A tryptophan, the only one in the site, lay on a helix of the target, a sulfhydryl oxidase from Phytophthora, with charged helical surfaces and a loop making up much of the remaining site. The binder was a 68-residue miniprotein. No binding was measured here: every structure and every outcome was computed.

Target sequence: MGFFTRSMPDKEEKECPVNRETLGNATWALLHTMGLAYPDKPSPEYQAKARTFMETLALLYPCGYCAEDFQKEVAKNPPRVNSRTTFSLWLCEQHNLVSIKLDKPTFECTMANLEERWWTGKPGCQSEK

Starting binder: QKLSDEELIAQYKKHPKLYARVAEQLEEDGNTEAAEYYRKYLKTGDEKYLLRFFKAVRKHYSHSAFFS

In silico complex, binder last:
């Protein structure tokens, strides 16, 4: 199955809305990719927008129970948006916090591991980014 | 793909501060009984309390953790 056909369902396939797990996995993929693409030395304005984005995501995420938990976390531990490194590691820590709440394995939060997982890929994965 | 009891204990040893943060969040959410299992583990070193803490965390967050 090519990735081109997965971006738009064929008319002959039943379409089902994403479930919570698929939505969560997709959201983490977006966030981690944003962290790895984040500027090394962002302007103050860029930092303010990244902070607002994370606060707004926490408010609007379409899972009321999930959103409330994350809103509390973001308020007490705000995103570290001053650099690519601090923002990427903050996202990794938030992901681990969720993982341990659900008895899921944690990730070793280093920039090298995050780059391999979410940006460059292992050999054979060669990214189209 | 949930971790076994042995795997959870090993994961705790790799991330004790993160689990401490969860115990703090449980207290803030009003689940003081669940947070007390973690405190009993810290006082006694008895891993049965740590396993009880893991179970209480899972129960508390089963439908509420962000991006679950």
């Amino acid at each position: 199955m090519g990735f081109f056909t997965r971006s738009m369902p064929d008319k002959e396939e039943k379409e089902c809305p994403v479930n919570r797990e698929t939505l969560g996995n997709a959201t983490w993929a977006l966030l981690h990719t944003m962290g790895l693409a984040y500027p090394d030395k962002p302007s103050p304005e860029y930092q303010a927008k990244a902070r607002t984005f994370m606060e707004t995501l926490a408010l609007l995420y379409p899972c009321g129970y999930c959103a409330e938990d994350f809103q509390k976390e973001v308020a007490k531990n705000p995103p570290r948006v001053n650099s690519r490194t601090t923002f990427s590691l903050w996202l990794c820590e938030q992901h681990n916090l969720v993982s341990i709440k659900l008895d899921k394995p944690t990730f070793e939060c280093t920039m090298a591991n995050l780059e391999e997982r979410w940006w460059t890929g292992k050999p054979g994965c060669q990214s189209e980014k | 793909q949930k971790l076994s009891d042995e795997e959870l204990i090993a994961q705790y040893k790799k991330h004790p501060k993160l689990y401490a943060r969860v115990a703090e969040q449980l207290e803030e959410d009003g689940n003081t009984e669940a947070a007390e299992y973690y405190r009993k583990y810290l006082k006694t070193g008895d891993e049965k309390y740590l396993l009880r803490f893991f179970k209480a965390v899972r129960k508390h967050y089963s439908h509420s953790a962000f991006f679950s």

Each candidate was made from the template, the best design up to that point, and compared with it. Edited residues below belong to the binder, and the partners they touch belong to the target.

The first candidate changed leucine 8 to arginine and tyrosine 61 to phenylalanine. Leu8, on the first helix, had rested against Asp103, and Tyr61, on the fourth, against Lys101. Predicted affinity was higher, and this became the template. Arg8 formed a salt bridge with Asp103, while Phe61 stayed on Lys101. Giving the aspartate an opposite charge plausibly helped, although neither edit was tried alone.

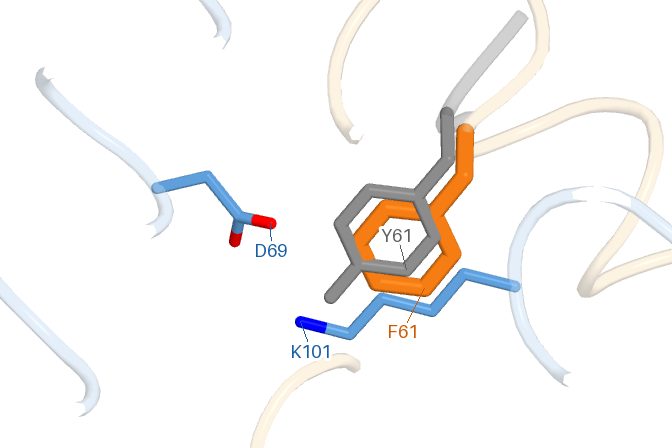
Tyrosine 61 to phenylalanine near the target's Asp69 and Lys101, with the old side chain gray, the new one orange and target residues blue. Each close-up shows one of several predicted models, with close polar atoms joined by dashes; only those that persist from model to model count as bonds in the text.

Next came glutamine 11 to asparagine and phenylalanine 66 to alanine. Gln11 had touched Pro105 and hydrogen-bonded to Lys104 and Thr106; Phe66, in the binder's tail, had leaned on Cys66. The ranking hardly moved, so the template stayed. The shorter Asn11 reached only Thr106, while Ala66 touched Cys66 and Phe70, suggesting that the ring was dispensable.

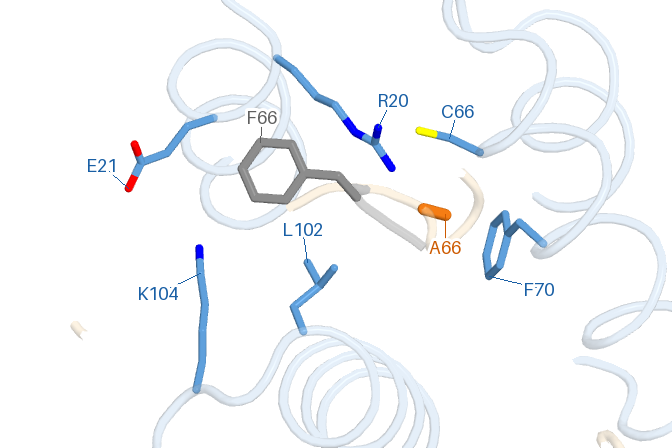
Phenylalanine 66 to alanine, with target residues including Cys66 and Phe70.

Phenylalanine 66 to alanine, again removing the ring beside Cys66, was then paired with glutamine 25 to arginine on the second helix, where Gln25 had hydrogen-bonded to Asp69 and Lys101. This candidate ranked higher and became the template. Arg25 made salt bridges to Asp69 and Glu73, despite nearby Lys72 and Lys101. Ala66 touched Phe70 and bonded to Asp69 through its backbone. Since the alanine had brought no gain in its earlier pairing, the arginine was the likelier contributor.

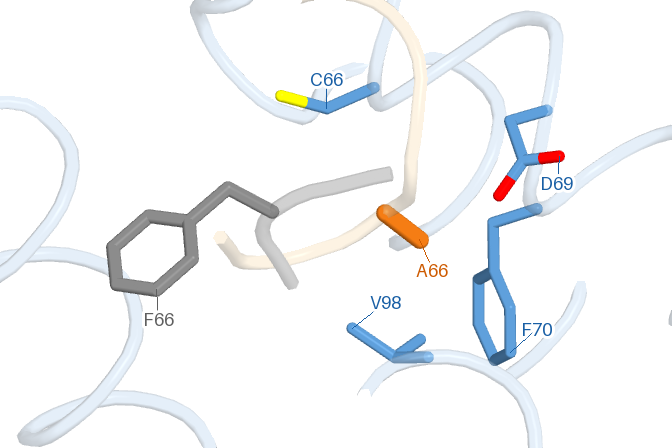
Phenylalanine 66 to alanine near the target's Cys66, Asp69 and Phe70, with the old binder overlaid on the new pose.

Tyrosine 19 to alanine and phenylalanine 61 to proline replaced rings that had lain against Ile100 and Lys101, respectively. Predicted affinity was far lower. Neither new residue kept a steady contact, and proline, which lacks a backbone amide hydrogen, may also have disturbed the fourth helix.

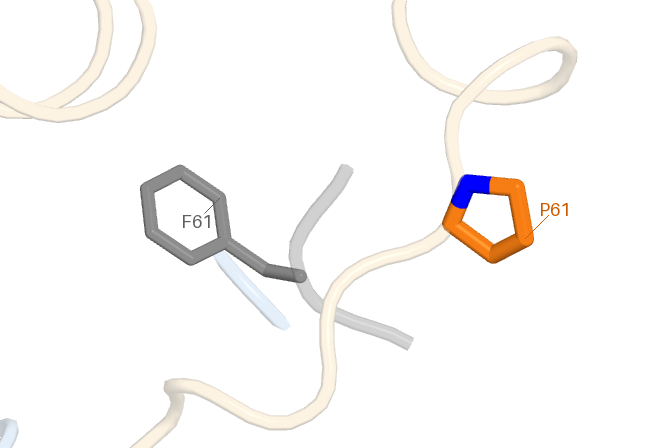
Phenylalanine 61 to proline, with the old binder overlaid on the new pose and no target residue near enough to draw.

Leucine 3 to phenylalanine, at a contact with Pro105, accompanied arginine 8 to leucine, at the salt bridge with Asp103. The pair ranked far lower. Phe3 reached Lys104 as well as Pro105, but Leu8 merely rested on Asp103. Losing the charge pair probably mattered, though the new ring could have contributed.

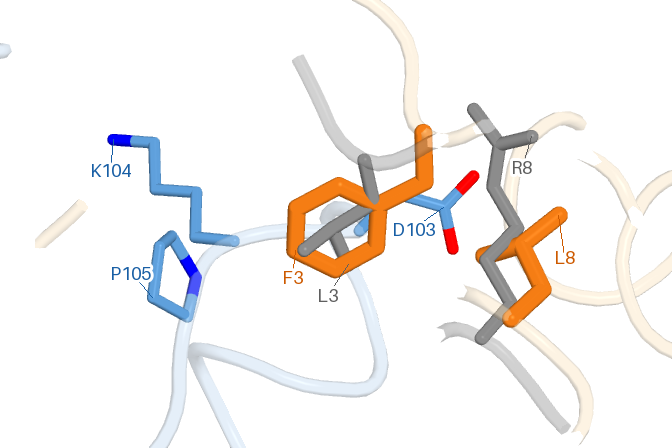
Leucine 3 to phenylalanine and arginine 8 to leucine beside the target's Asp103, Lys104 and Pro105.

Another candidate combined arginine 21 to tryptophan with valine 57 to aspartate. Arg21 had paired with Glu73 and touched Lys76 and Leu97; Val57 had met Lys101. It ranked far lower, and the complex could not be modelled reliably. With no trustworthy contacts to inspect, the cause remained open.

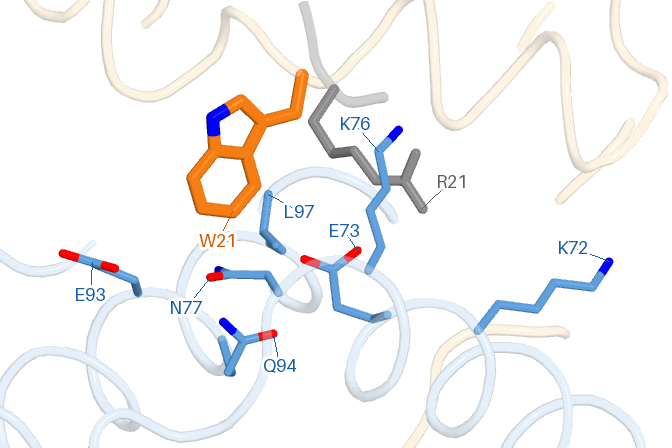
Arginine 21 to tryptophan, with target residues including Glu73, Lys76 and Leu97.

Histidine 15 to phenylalanine altered a hydrogen-bond partner of Thr106, while phenylalanine 67 to leucine altered the tail residue nestled among the target's Thr27, Trp28, Leu31, Leu57, Tyr61 and Phe70. Predicted affinity came out lower. Phe15 touched Thr106 without bonding, and Leu67 only grazed the target's Tyr61, Cys66 and Leu102. Leucine seemed a poor substitute for a ring in this largely hydrophobic pocket.

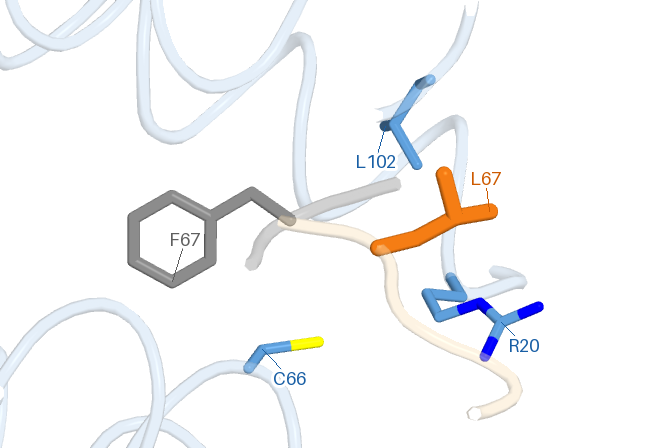
Phenylalanine 67 to leucine near the target's Arg20, Cys66 and Leu102, with the old binder overlaid on the new pose.

Tyrosine 19 to methionine and valine 57 to alanine changed the contacts with Ile100 and Lys101. Predicted affinity was essentially unchanged, and the template was kept. Both new residues only brushed those partners, but the binder's Tyr12 gained contacts with Ile100 and Asp103, perhaps compensating.

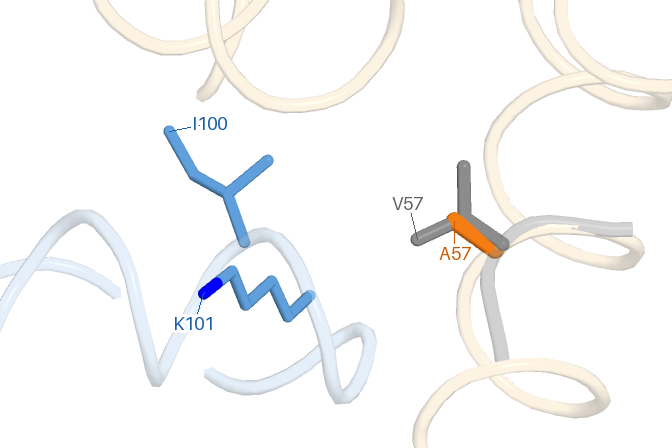
Valine 57 to alanine beside the target's Ile100 and Lys101.

Histidine 15 to tyrosine, at Thr106, was tried with arginine 25 to tryptophan, at the salt bridges to Asp69 and Glu73. The result ranked far below the template. Tyr15 shifted its hydrogen bond to the backbone of Phe107. Trp25 bonded to Asp69 and touched Glu73 and Lys101, but a neutral ring could not pair with the acids as arginine had, a likely cost.

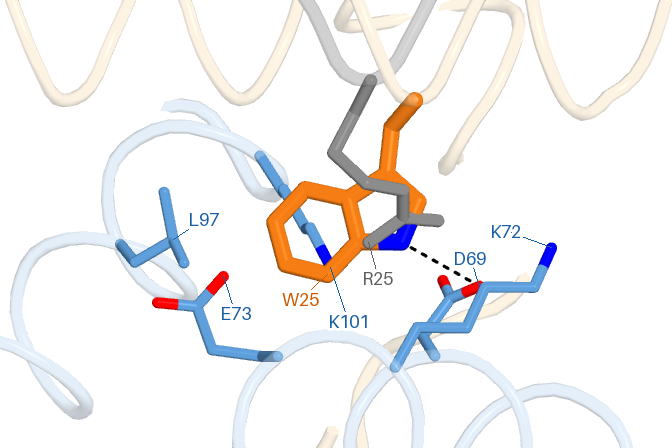
Arginine 25 to tryptophan, with target residues including Asp69, Glu73 and Lys101.

On the fourth helix, arginine 58 to tyrosine and phenylalanine 61 to tryptophan replaced residues resting on Asp103 and Lys101. The candidate ranked about level and was not adopted. Tyr58 added a contact with Leu102, and Trp61 a hydrogen bond to Asp69. The binder's Arg21 lost its salt bridge to Glu73, which may have offset them.

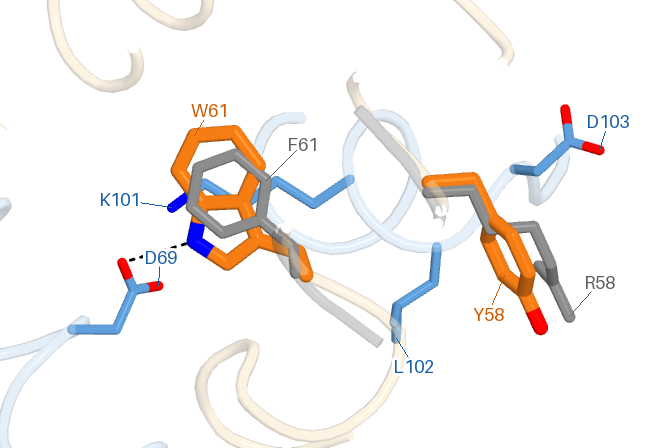
Arginine 58 to tyrosine and phenylalanine 61 to tryptophan near the target's Asp69, Lys101, Leu102 and Asp103.

Phenylalanine 61 to tryptophan, at Lys101, returned alongside alanine 66 to serine, at Asp69 and Phe70. No clear change in predicted affinity followed. Trp61 kept Lys101 and bonded to Tyr65 and Asp69, whereas Ser66 only skimmed Arg20. Position 61 apparently had room for a larger ring.

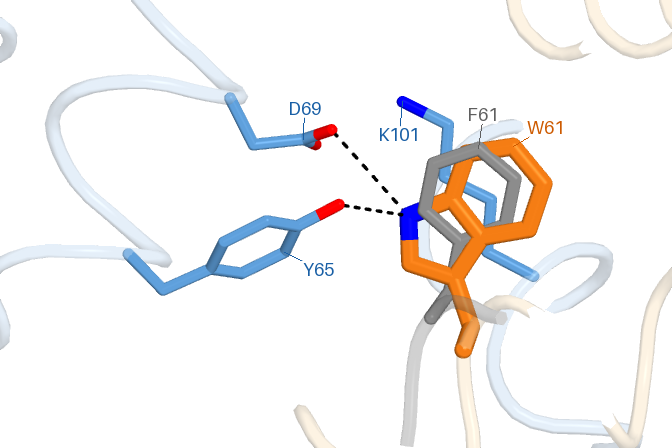
Phenylalanine 61 to tryptophan beside the target's Tyr65, Asp69 and Lys101.

Glutamate 24 to serine changed the salt-bridge partner of Lys76, and phenylalanine 61 to aspartate changed the ring on Lys101. Together they ranked lower. Ser24 had no lasting contact, though the binder's Glu28 took up Lys76. Asp61 touched Lys101 without forming a salt bridge, so it may have given up aromatic packing for little return.

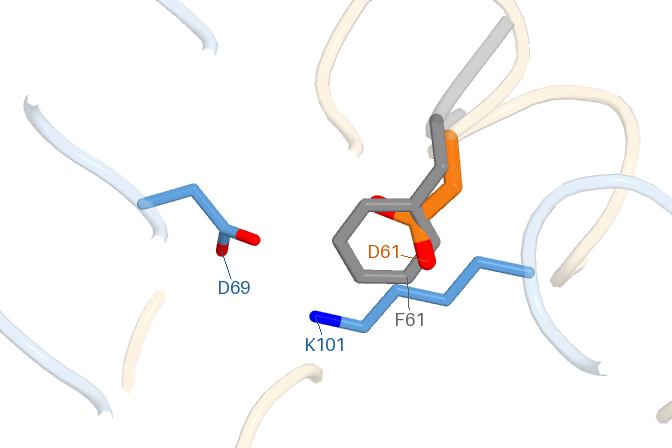
Phenylalanine 61 to aspartate near the target's Asp69 and Lys101.

Arginine 8 to tyrosine, at the Asp103 salt bridge, came with serine 64 to threonine, at a tail contact with Tyr65. Predicted affinity was lower. Thr64 stayed on Tyr65, while Tyr8 touched Asp103 and bonded to its backbone. That neutral bond was probably a poor exchange for the charge pair.

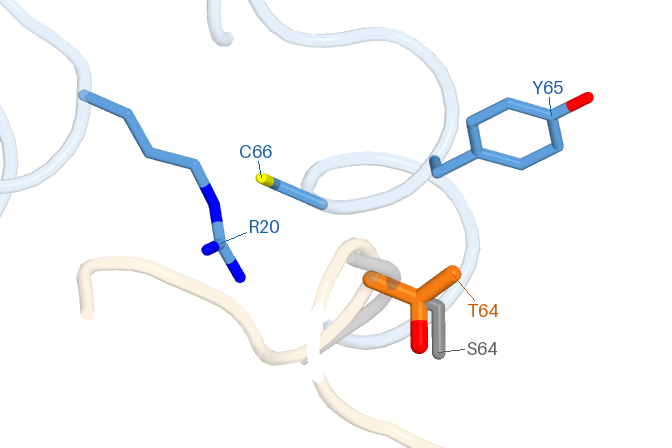
Serine 64 to threonine beside the target's Arg20, Tyr65 and Cys66.

Leucine 18 to alanine shortened a side chain lying across Asn96, Leu97 and Ile100, and serine 64 to glycine removed the one against Tyr65. This candidate ranked much lower, and its placement on the target was too uncertain to read. Lost hydrophobic packing or a floppier tail could each have been responsible.

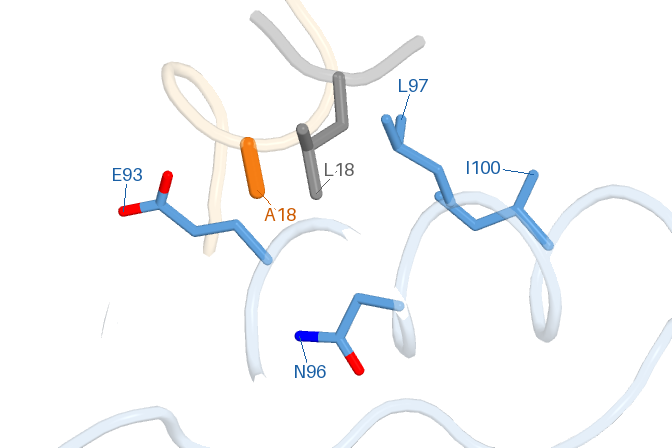
Leucine 18 to alanine near the target's Glu93, Asn96, Leu97 and Ile100.

Arginine 8 to lysine, opposite Asp103, was combined with serine 68 to alanine. Ser68 had hydrogen-bonded to Arg20, touched Leu102 and bonded to Lys104 through its backbone. The combination ranked lower. Lys8 preserved the salt bridge, but Ala68 lost the Arg20 bond and the Leu102 contact. Either those losses mattered or lysine was an imperfect stand-in for arginine.

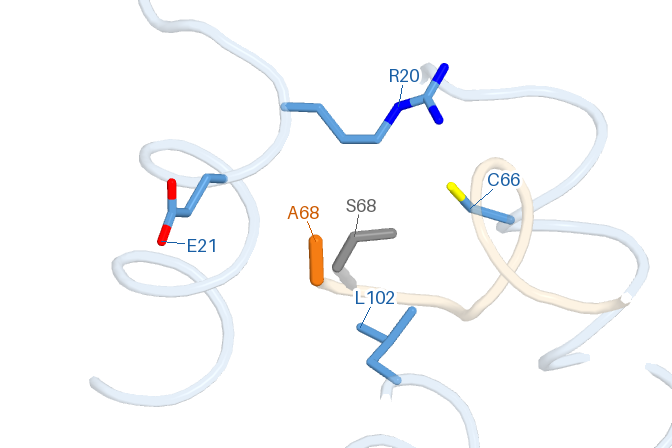
Serine 68 to alanine, with target residues including Arg20 and Leu102.

Aspartate 29 to serine replaced the salt-bridge partner of Lys72, and phenylalanine 67 to proline replaced the ring in the Trp28 pocket. The models gave a lower predicted affinity. Ser29 made no stable contact, and Pro67 touched only Cys66. As with leucine there, the pocket contacts were lost, a plausible cause alongside the missing salt bridge.

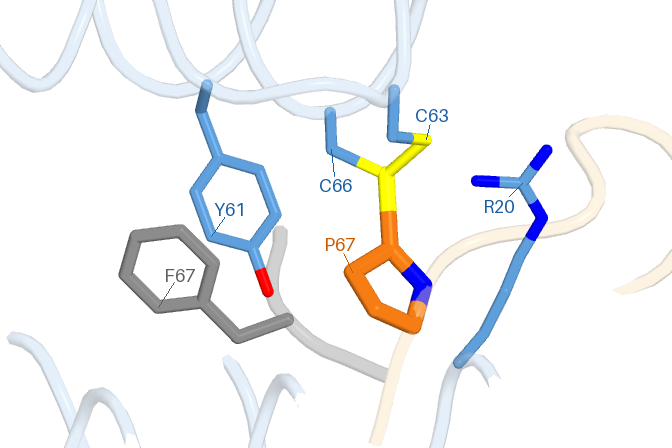
Phenylalanine 67 to proline near the target's Arg20, Tyr61 and Cys66, with the old binder overlaid on the new pose.

Histidine 15 to tyrosine, at Thr106, reappeared with histidine 63 to asparagine, whose original residue had bonded to Arg20 through its backbone. The ranking was about the same, leaving the template in place. Asn63 kept that bond, and Tyr15 again reached the backbone of Phe107. This tolerance pointed to Trp25 as the main cause of the earlier large drop.

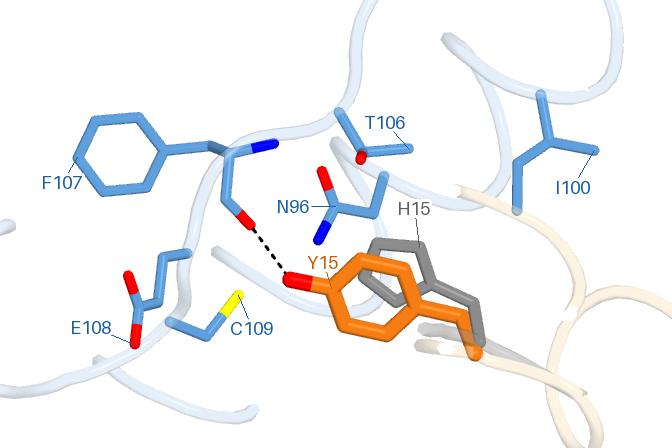
Histidine 15 to tyrosine, with target residues including Thr106, Phe107 and Glu108.

Phenylalanine 61 to leucine, at Lys101, was joined by serine 68 to glycine, at Arg20, Leu102 and Lys104. Predicted affinity ended up much lower. Leu61 still met Lys101, but Gly68 made only glancing contacts. A loosened tail tip was one possible reason, and loss of the ring at position 61 another.

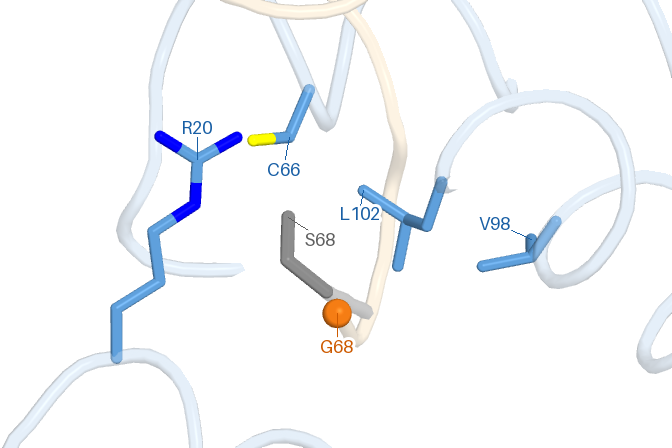
Serine 68 to glycine near the target's Arg20, Cys66, Val98 and Leu102.

Arginine 58 to leucine, at Asp103, was paired with serine 68 to histidine, again at Arg20, Leu102 and Lys104. The candidate ranked alongside the template without displacing it. Leu58 touched Leu102 and Asp103. His68 lost the Arg20 hydrogen bond but kept the other contacts, suggesting that packing against Leu102 mattered more than that bond.

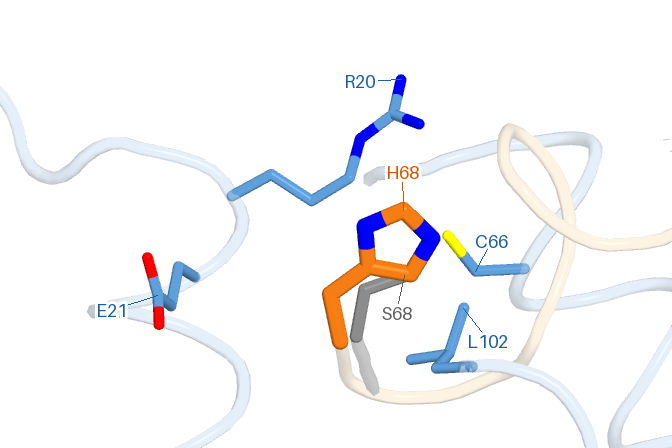
Serine 68 to histidine, with target residues including Arg20 and Leu102.

The best design overall was the third candidate, carrying leucine 8 to arginine, glutamine 25 to arginine, tyrosine 61 to phenylalanine and phenylalanine 66 to alanine. It ranked far higher than the starting binder, and its interface was predicted with confidence.

Final binder: QKLSDEERIAQYKKHPKLYARVAERLEEDGNTEAAEYYRKYLKTGDEKYLLRFFKAVRKHFSHSAAFS

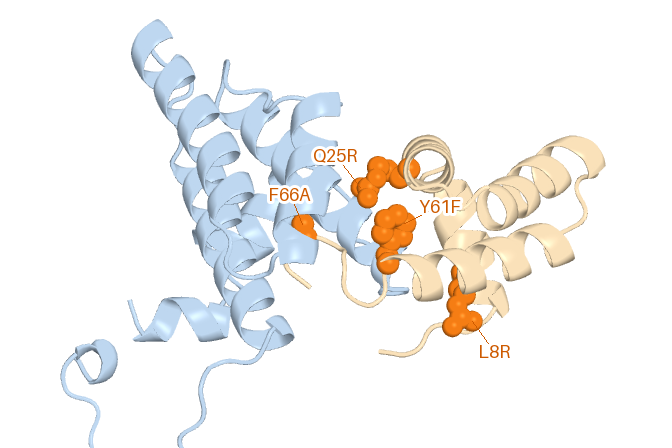
The whole final complex, with the target pale blue, the binder pale orange and the side chains that differ from the start shown as orange spheres.

Because edits came in pairs, preferences at single positions remained inferences. The predictions favored arginine at binder position 8, facing the target's Asp103, and at 25, between its Asp69 and Glu73. They favored phenylalanine at binder position 67 in the target's Trp28 pocket, an aromatic ring at 61 against its Lys101, and serine or histidine at 68 beside its Arg20 and Leu102. The binder's Leu18, Arg21, Glu24, Asp29 and Ser64 also seemed worth keeping, since every candidate that changed them ranked lower. Binder position 66 needed only a small residue, and 11, 15, 58 and 63 tolerated some variation. The predictions argued against neutral residues at 8 and 25, proline at 61 or 67, glycine in the tail, and giving up the hydrophobic packing on the target's Leu97 and Ile100.